Substitutions in a nanobody designed against toxin YoeB

The surface covered by the starting nanobody consisted mainly of a short helix near the C-terminus of the target, toxin YoeB from Candidatus Gottesmanbacteria, together with a patch nearer the N-terminus. Nothing described here was made or assayed, so all structures and binding effects are predictions.

Target sequence: MPYIRLRPSFTRQLRKFTKKNIDKKEAVKEALRRFSLDPDYPSLHLEKLSGQKMWTMRIDSSNRLFFVWSDEGDAAIFFYVGSHDAYRIAK

Starting nanobody: QVQLQESGGGLVEAGGSLRLSCLGSGLAERFTAVGWFRQAPGKEREFVASIRLRRGITNYADSVKGRFTISRDNAKNTVYLQMSSLKPEDTAVYYCAGLTRSFDLVWGQGTQVTVSS

A model of the two together, with the target as the first chain:
């Protein structure tokens, strides 16, 4: 079971992302719960981005959570939430 | 109810140029950044370019670097994509997208660009 860590900027972004949207709040909460129990849970569709050290997992049809593994490999460090296309613009 | 409107698409010969426009009411008030994406038939939508509206910081996909330039005119609520040295591979529907402060995307309807050989 991996530890979950959140970068400070992610906590602020998550608050903005879920503001006024209960479905997004629940999707993030459920995805993180599933991830902490089993990162290989099929609905998460865990994916490493080619040529990068970052990973994504699905929270709904359009949105993903973005993270990197800690150096020890025992913690996932989350840094972005949103669509892959939104990340491309925001980067 | 259209919040973003693309224009400037059309048919152009290889090696030619086009300028796309993305117009949106209150663009810099509503969005922190605007991007261009494209989708060819049977292919996944791909990122082309983006611009941060406040600071003007730009980013480009490798396939268009040196040929395409994204710019903004905040006073006119418009973002431009200047496309030069066009290739048949650039044929696609081009979409602009605005990134909101809540990190959602708002999409335009798309404009067709066709590059003939």

Residues are numbered sequentially along each chain, without an antibody numbering scheme. Initially, binder F37, F47, S50, L99, L105 and W107 surrounded the target helix spanning D85 to A90, and R45 formed a salt bridge with target D85. In CDR3, F103 lay against target Q13 and K16, while D104 paired with target K24. All substitutions were in the binder, and each candidate was built on and compared with the reference, the best design up to that point.

S50Q/R52P/L99A was strongly disfavored by the calculation and could not be placed reliably. S50 had touched target I89, R52 had hydrogen-bonded to the target's A90 backbone, and L99 had covered target A86, I89 and A90. Shortening the leucine may have removed nonpolar cover, although proline also cannot reproduce the arginine's bond.

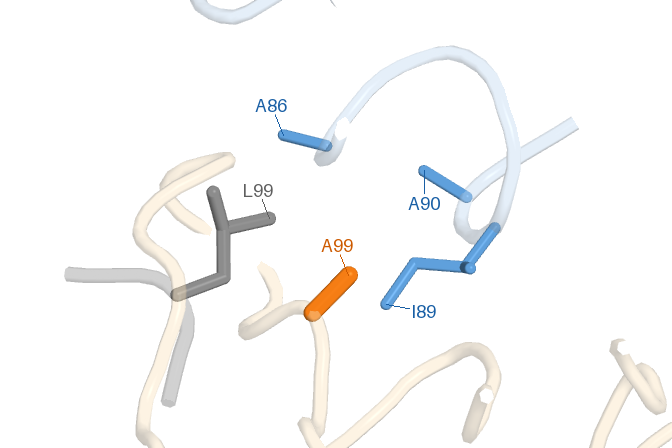
L99A beside target A86, I89 and A90, with the variant's new side chain orange, the old one gray and target residues blue. These views use one predicted model apiece and draw its polar contacts as dashes; the text follows the consensus of the predictions, so the two can differ.

R55K/F103Y ranked higher and became the reference. Position 55 made no persistent contact with either side chain. Y103 kept the phenylalanine's contacts with target Q13 and K16 and added target Y80. This extra contact was a plausible source of the gain, though the two substitutions were not separated.

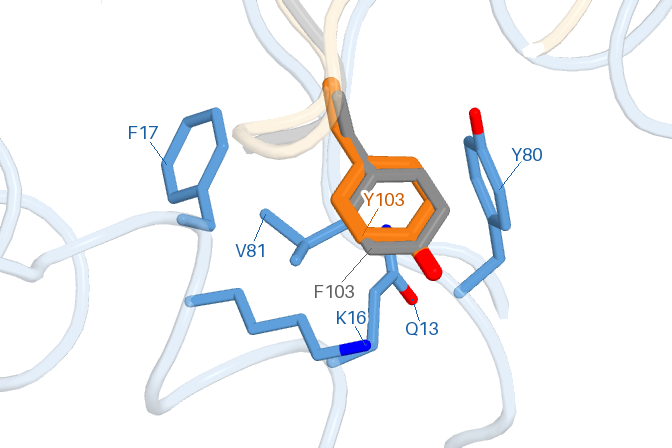
F103Y with target Q13, K16 and Y80.

With S50G/N59S/L105I, computed binding went down. Glycine gave up the serine's contact with target I89, and position 59 remained peripheral. I105 kept target D85 but traded A86 for I89, which binder L99 no longer covered. The fit around the target helix had apparently loosened.

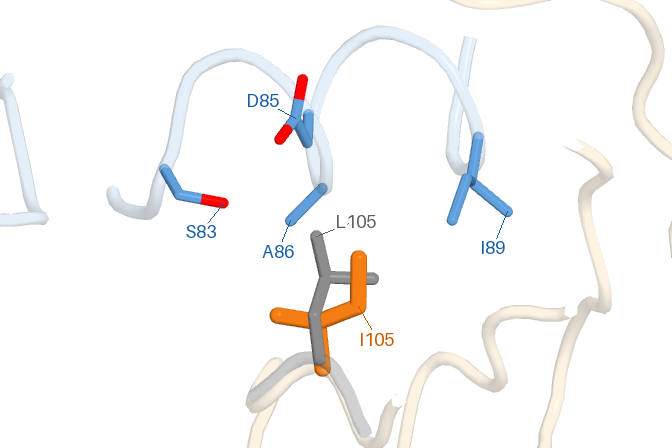
L105I with target D85, A86 and I89.

R54K/S102K/Y103D ranked about level with the reference and was not retained. The binder adopted a different pose, in which D103 formed a salt bridge with target R34 and hydrogen bonds with target Y41 and S43. K102 only grazed target Y41, and position 54 stayed free. The tie therefore said little about aspartate at the original site.

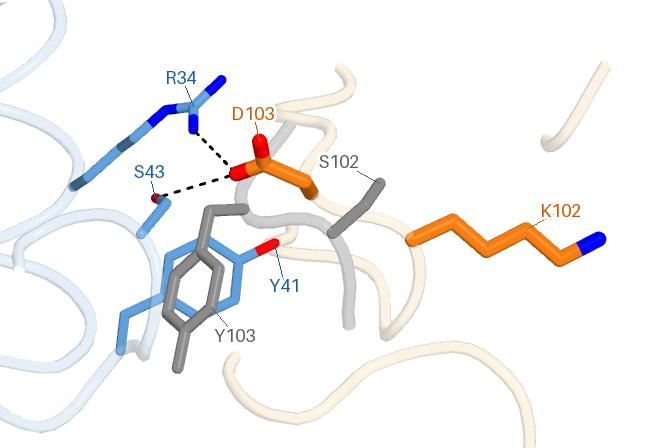
Y103D/S102K with target R34, Y41 and S43, the old binder laid onto the new pose.

N59K/L105W was computed to be highly unfavorable, leaving the binding geometry uncertain. N59 had only skirted target R88 and K91, whereas L105 had fitted against target D85 and A86. Tryptophan may have been too bulky there, although the lysine also brought positive charge near two basic target residues.

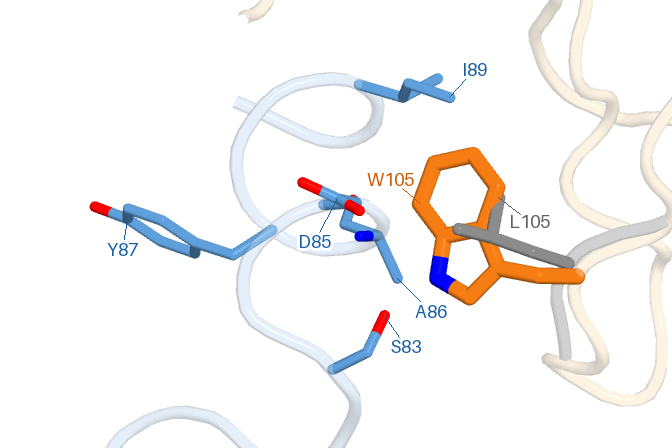
L105W laid onto the earlier pose, with target D85, A86 and I89.

N59K/Y103T/D104G was expected to reduce affinity. K59 hydrogen-bonded to the target's K91 backbone, so this lysine was compatible with a defined pose. T103 retained target Q13 and Y80 and bonded to the V81 backbone, while binder S102 took over the contact with target K16. These gains apparently did not offset losing the aromatic ring and the salt bridge to target K24.

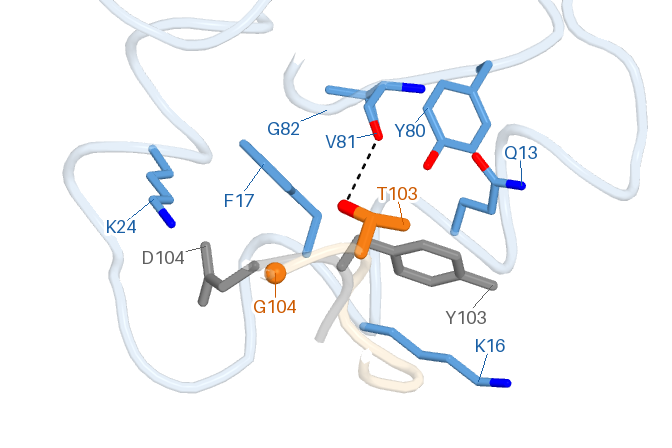
Y103T/D104G with target Q13, K24, Y80 and V81.

R52K/D104G ranked lower than the reference. R52 by then only brushed target A90 and K91, and lysine replaced this with a hydrogen bond to the K91 backbone. G104 again forfeited the salt bridge to target K24 and gained nothing, the likelier cost in this pose.

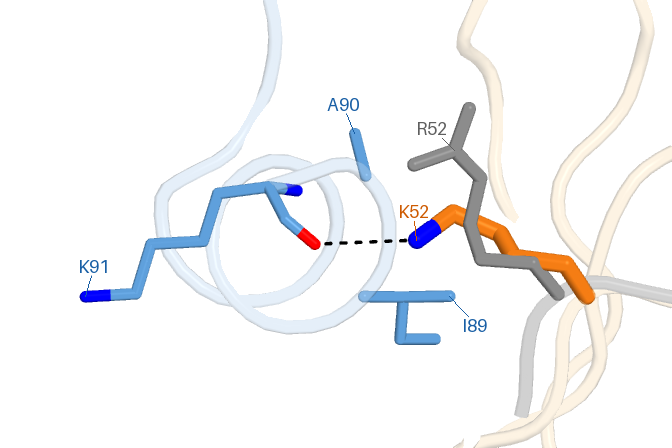
R52K with target A90 and K91.

R52K/L99I left computed binding essentially unchanged and was set aside. K52 lay against target A90 and bonded to its backbone, while I99 preserved the leucine's contacts with target A86, I89 and A90. Either aliphatic isomer seemed adequate. The result also pointed to D104G as the liability in the preceding candidate.

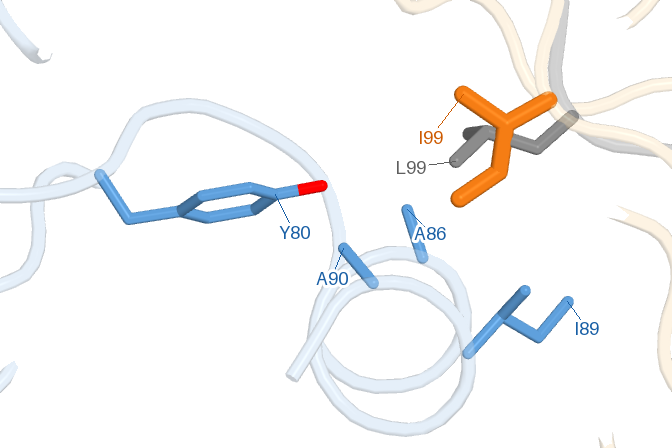
L99I with target A86, I89 and A90.

The calculation heavily disfavored G35I/Y103R, and no dependable pose emerged. G35 had sat just within reach of target I89, where a branched side chain could cause crowding. Arginine at 103 would also put positive charge beside target K16. Either could have contributed.

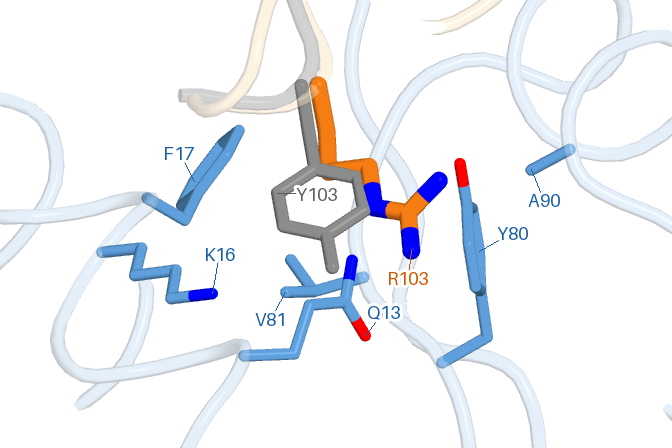
Y103R laid onto the earlier pose, with target Q13, K16 and Y80.

R52E/R101K/Y103F was computed to be unfavorable. E52 lost the arginine's marginal contacts, and K101 grazed target K16 as R101 had. F103 held target Q13 and K16 but lost Y80, consistent with a benefit from tyrosine in this pose, though not isolating it.

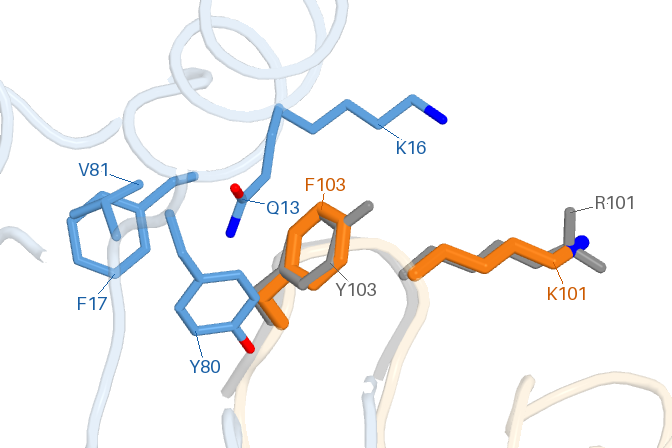
Y103F/R101K with target Q13, K16 and Y80.

R101T/S102Q/D104G was expected to enhance affinity and replaced the reference. The pose shifted. Positions 101 and 102 had been marginal, but T101 now rested against the target's strand residues V68 and F79 and made a backbone hydrogen bond to target R7, while Q102 made another to target S9. Binder T32 gained target M54, F47 gained target I89, and R52 bonded to the target's S50 backbone.

These contacts appeared to outweigh the loss of the salt bridge to target K24, of L99's hold on target A86 and A90, and of Y103's packing against target Q13. D104G, present in two lower-ranked candidates, was thus acceptable in a rearranged CDR3.

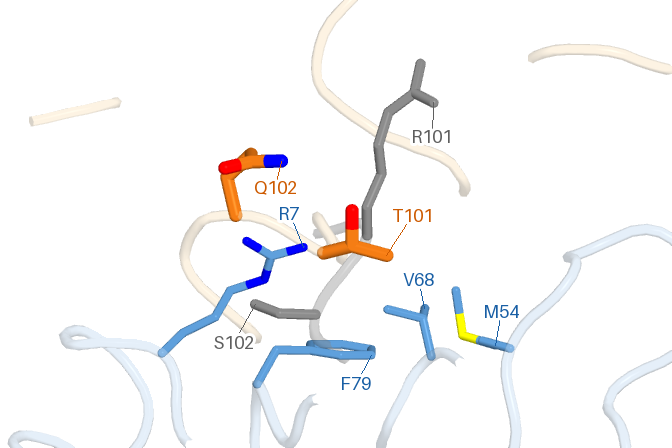
R101T/S102Q with target R7, V68 and F79, the old binder laid onto the new pose.

Computed binding fell sharply with A33L/G35Y/R52Y, whose placement was unresolved. A33 and G35 had both bordered target I89, and R52 had engaged target S50 and Q52. Enlarging two small residues so near the helix probably caused crowding.

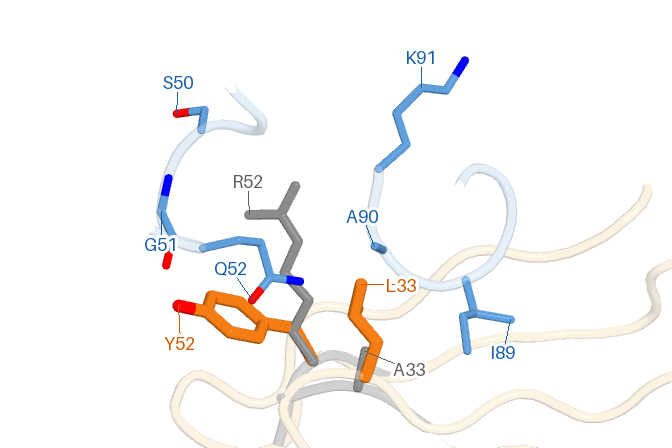
R52Y/A33L laid onto the earlier pose, with target S50, Q52 and I89.

R52Y/N59S/L105V ranked far lower. Y52 contacted target Q52 and bonded to the backbones of target A90 and K91, but S59 made no lasting contact and the shorter V105 lost target D85. Binder L99 regained target A90, yet both it and F47 released target I89, and T101 released target V68. New hydrogen bonds seemingly could not compensate for the lost packing.

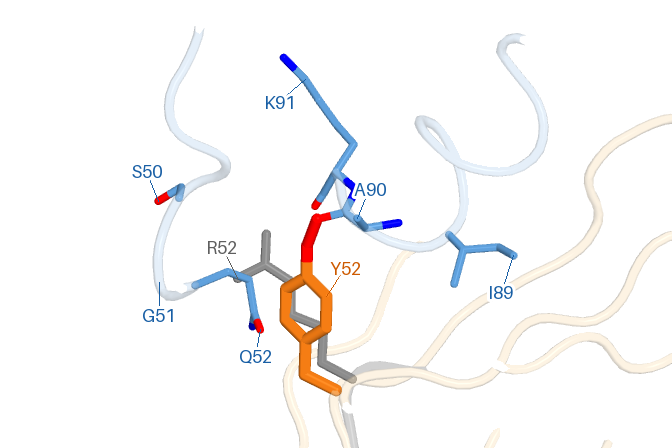
R52Y with target Q52, A90 and K91.

A33S/V34H/R52K was favored by the calculation and carried forward as the reference. Where alanine had made only glancing contacts, S33 lay against target I89 and hydrogen-bonded to its backbone and to target Q52. H34 just reached target I89. K52 kept target Q52 and exchanged the bond to the target's S50 backbone for one to that of K91. Serine plausibly suited this tight site by adding a hydroxyl with little bulk, but its contribution was not isolated.

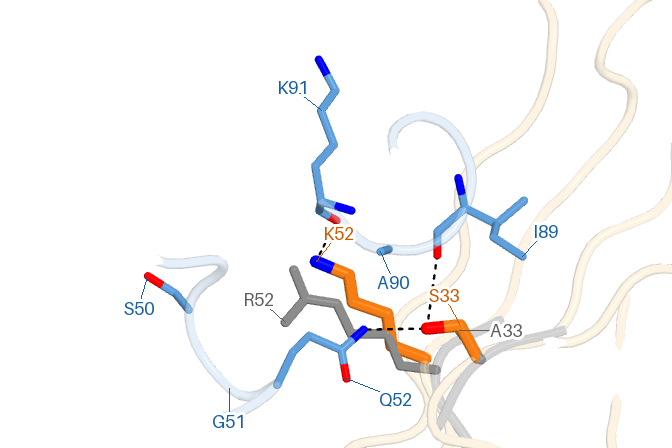
R52K/A33S with target Q52, I89 and K91.

S33N/L99G was expected to reduce affinity greatly, and its pose could not be established. Asparagine may not have fitted where serine bridged target Q52 and I89. Glycine removed the side chain that now covered target M54 and F79, echoing the earlier candidate containing L99A.

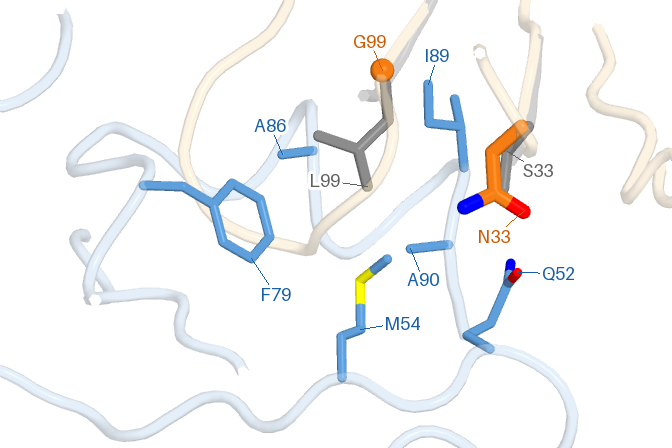
S33N/L99G laid onto the earlier pose, with target Q52, M54, F79 and I89.

T32A/G35Y/T100S also ranked much lower, with no trustworthy model of the complex. T32 had contacted target M54, and T100 had grazed target F79. Every enlargement of G35 had now accompanied an unresolved pose, suggesting little room beside target I89, although other substitutions were always present.

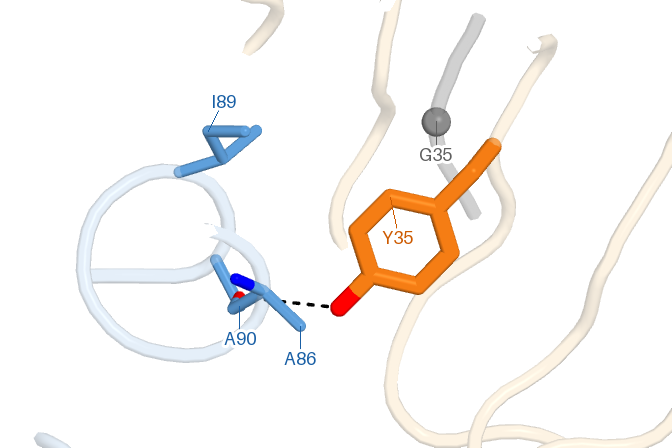
G35Y with target A86, I89 and A90.

H34V/K52R/Y103G was computed to be very unfavorable. The pose shifted, V34 made no stable contact, R52 merely brushed target K91, and G103 lost the backbone hydrogen bond to target Q13. Binder L99 returned to target A86 and A90, and L105 reached target I89. However, T32 and L99 left target M54, and S33 lost its bond to target Q52. The serine alone was evidently insufficient to hold the arrangement.

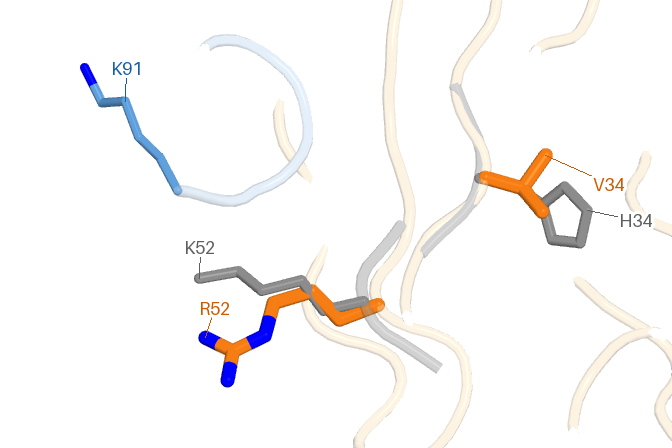
K52R/H34V with target K91, the old binder laid onto the new pose.

L99I/Y103D made no appreciable difference to computed binding, and the reference was kept. I99 retained target F79 and exchanged M54 for I89 and A90. D103 preserved the backbone hydrogen bond to target Q13, suggesting that the ring was dispensable in this pose. Binder T32 traded target M54 for a bond to target Q52, while S33 and K52 lost packing against target I89 and Q52, respectively.

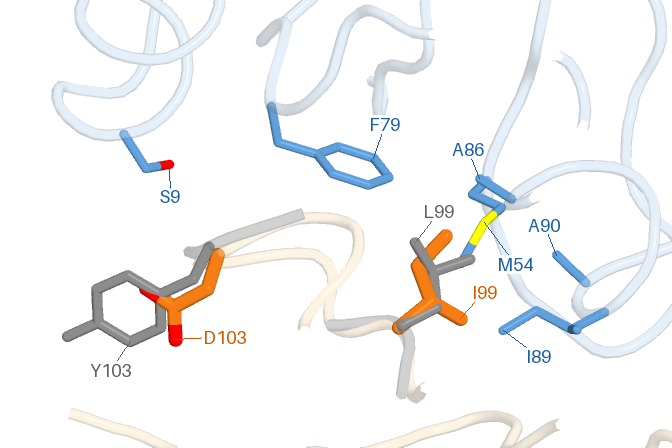
L99I/Y103D with target M54, F79, I89 and A90.

The best design overall carried A33S/V34H/R52K/R55K/R101T/S102Q/F103Y/D104G. It ranked far above the starting nanobody, and its interface was predicted with confidence.

Final nanobody: QVQLQESGGGLVEAGGSLRLSCLGSGLAERFTSHGWFRQAPGKEREFVASIKLRKGITNYADSVKGRFTISRDNAKNTVYLQMSSLKPEDTAVYYCAGLTTQYGLVWGQGTQVTVSS

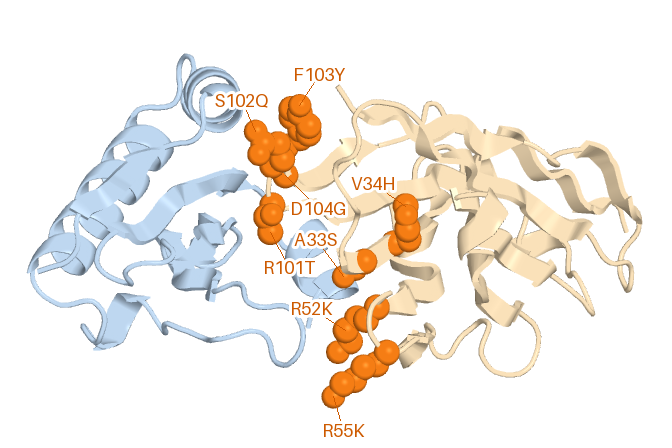
The final complex, with the target pale blue, the binder pale orange and side chains differing from the start as orange spheres.

The predictions favored close packing around the target's D85 to A90 helix, supplied by binder F37, F47, S50, L105 and W107, with R45 countering target D85. These residues were never varied or, at 50 and 105, changed only in lower-ranked candidates. Leucine or isoleucine suited position 99 near target F79. A small hydroxyl side chain at 33 and lysine at 52 engaged target Q52, I89 and K91, while T32 covered target M54. In CDR3, T101 lay against target V68 and F79, and positions 101 to 103 made backbone hydrogen bonds to target R7, S9 and Q13.

With the caveat that substitutions were always combined, the predictions argued against bulk at 33 or 35, alanine or glycine at 99, replacing L105, and glycine or arginine at 103. They also disfavored giving up the salt bridge at 104 unless CDR3 gained a new hold on the target's strands.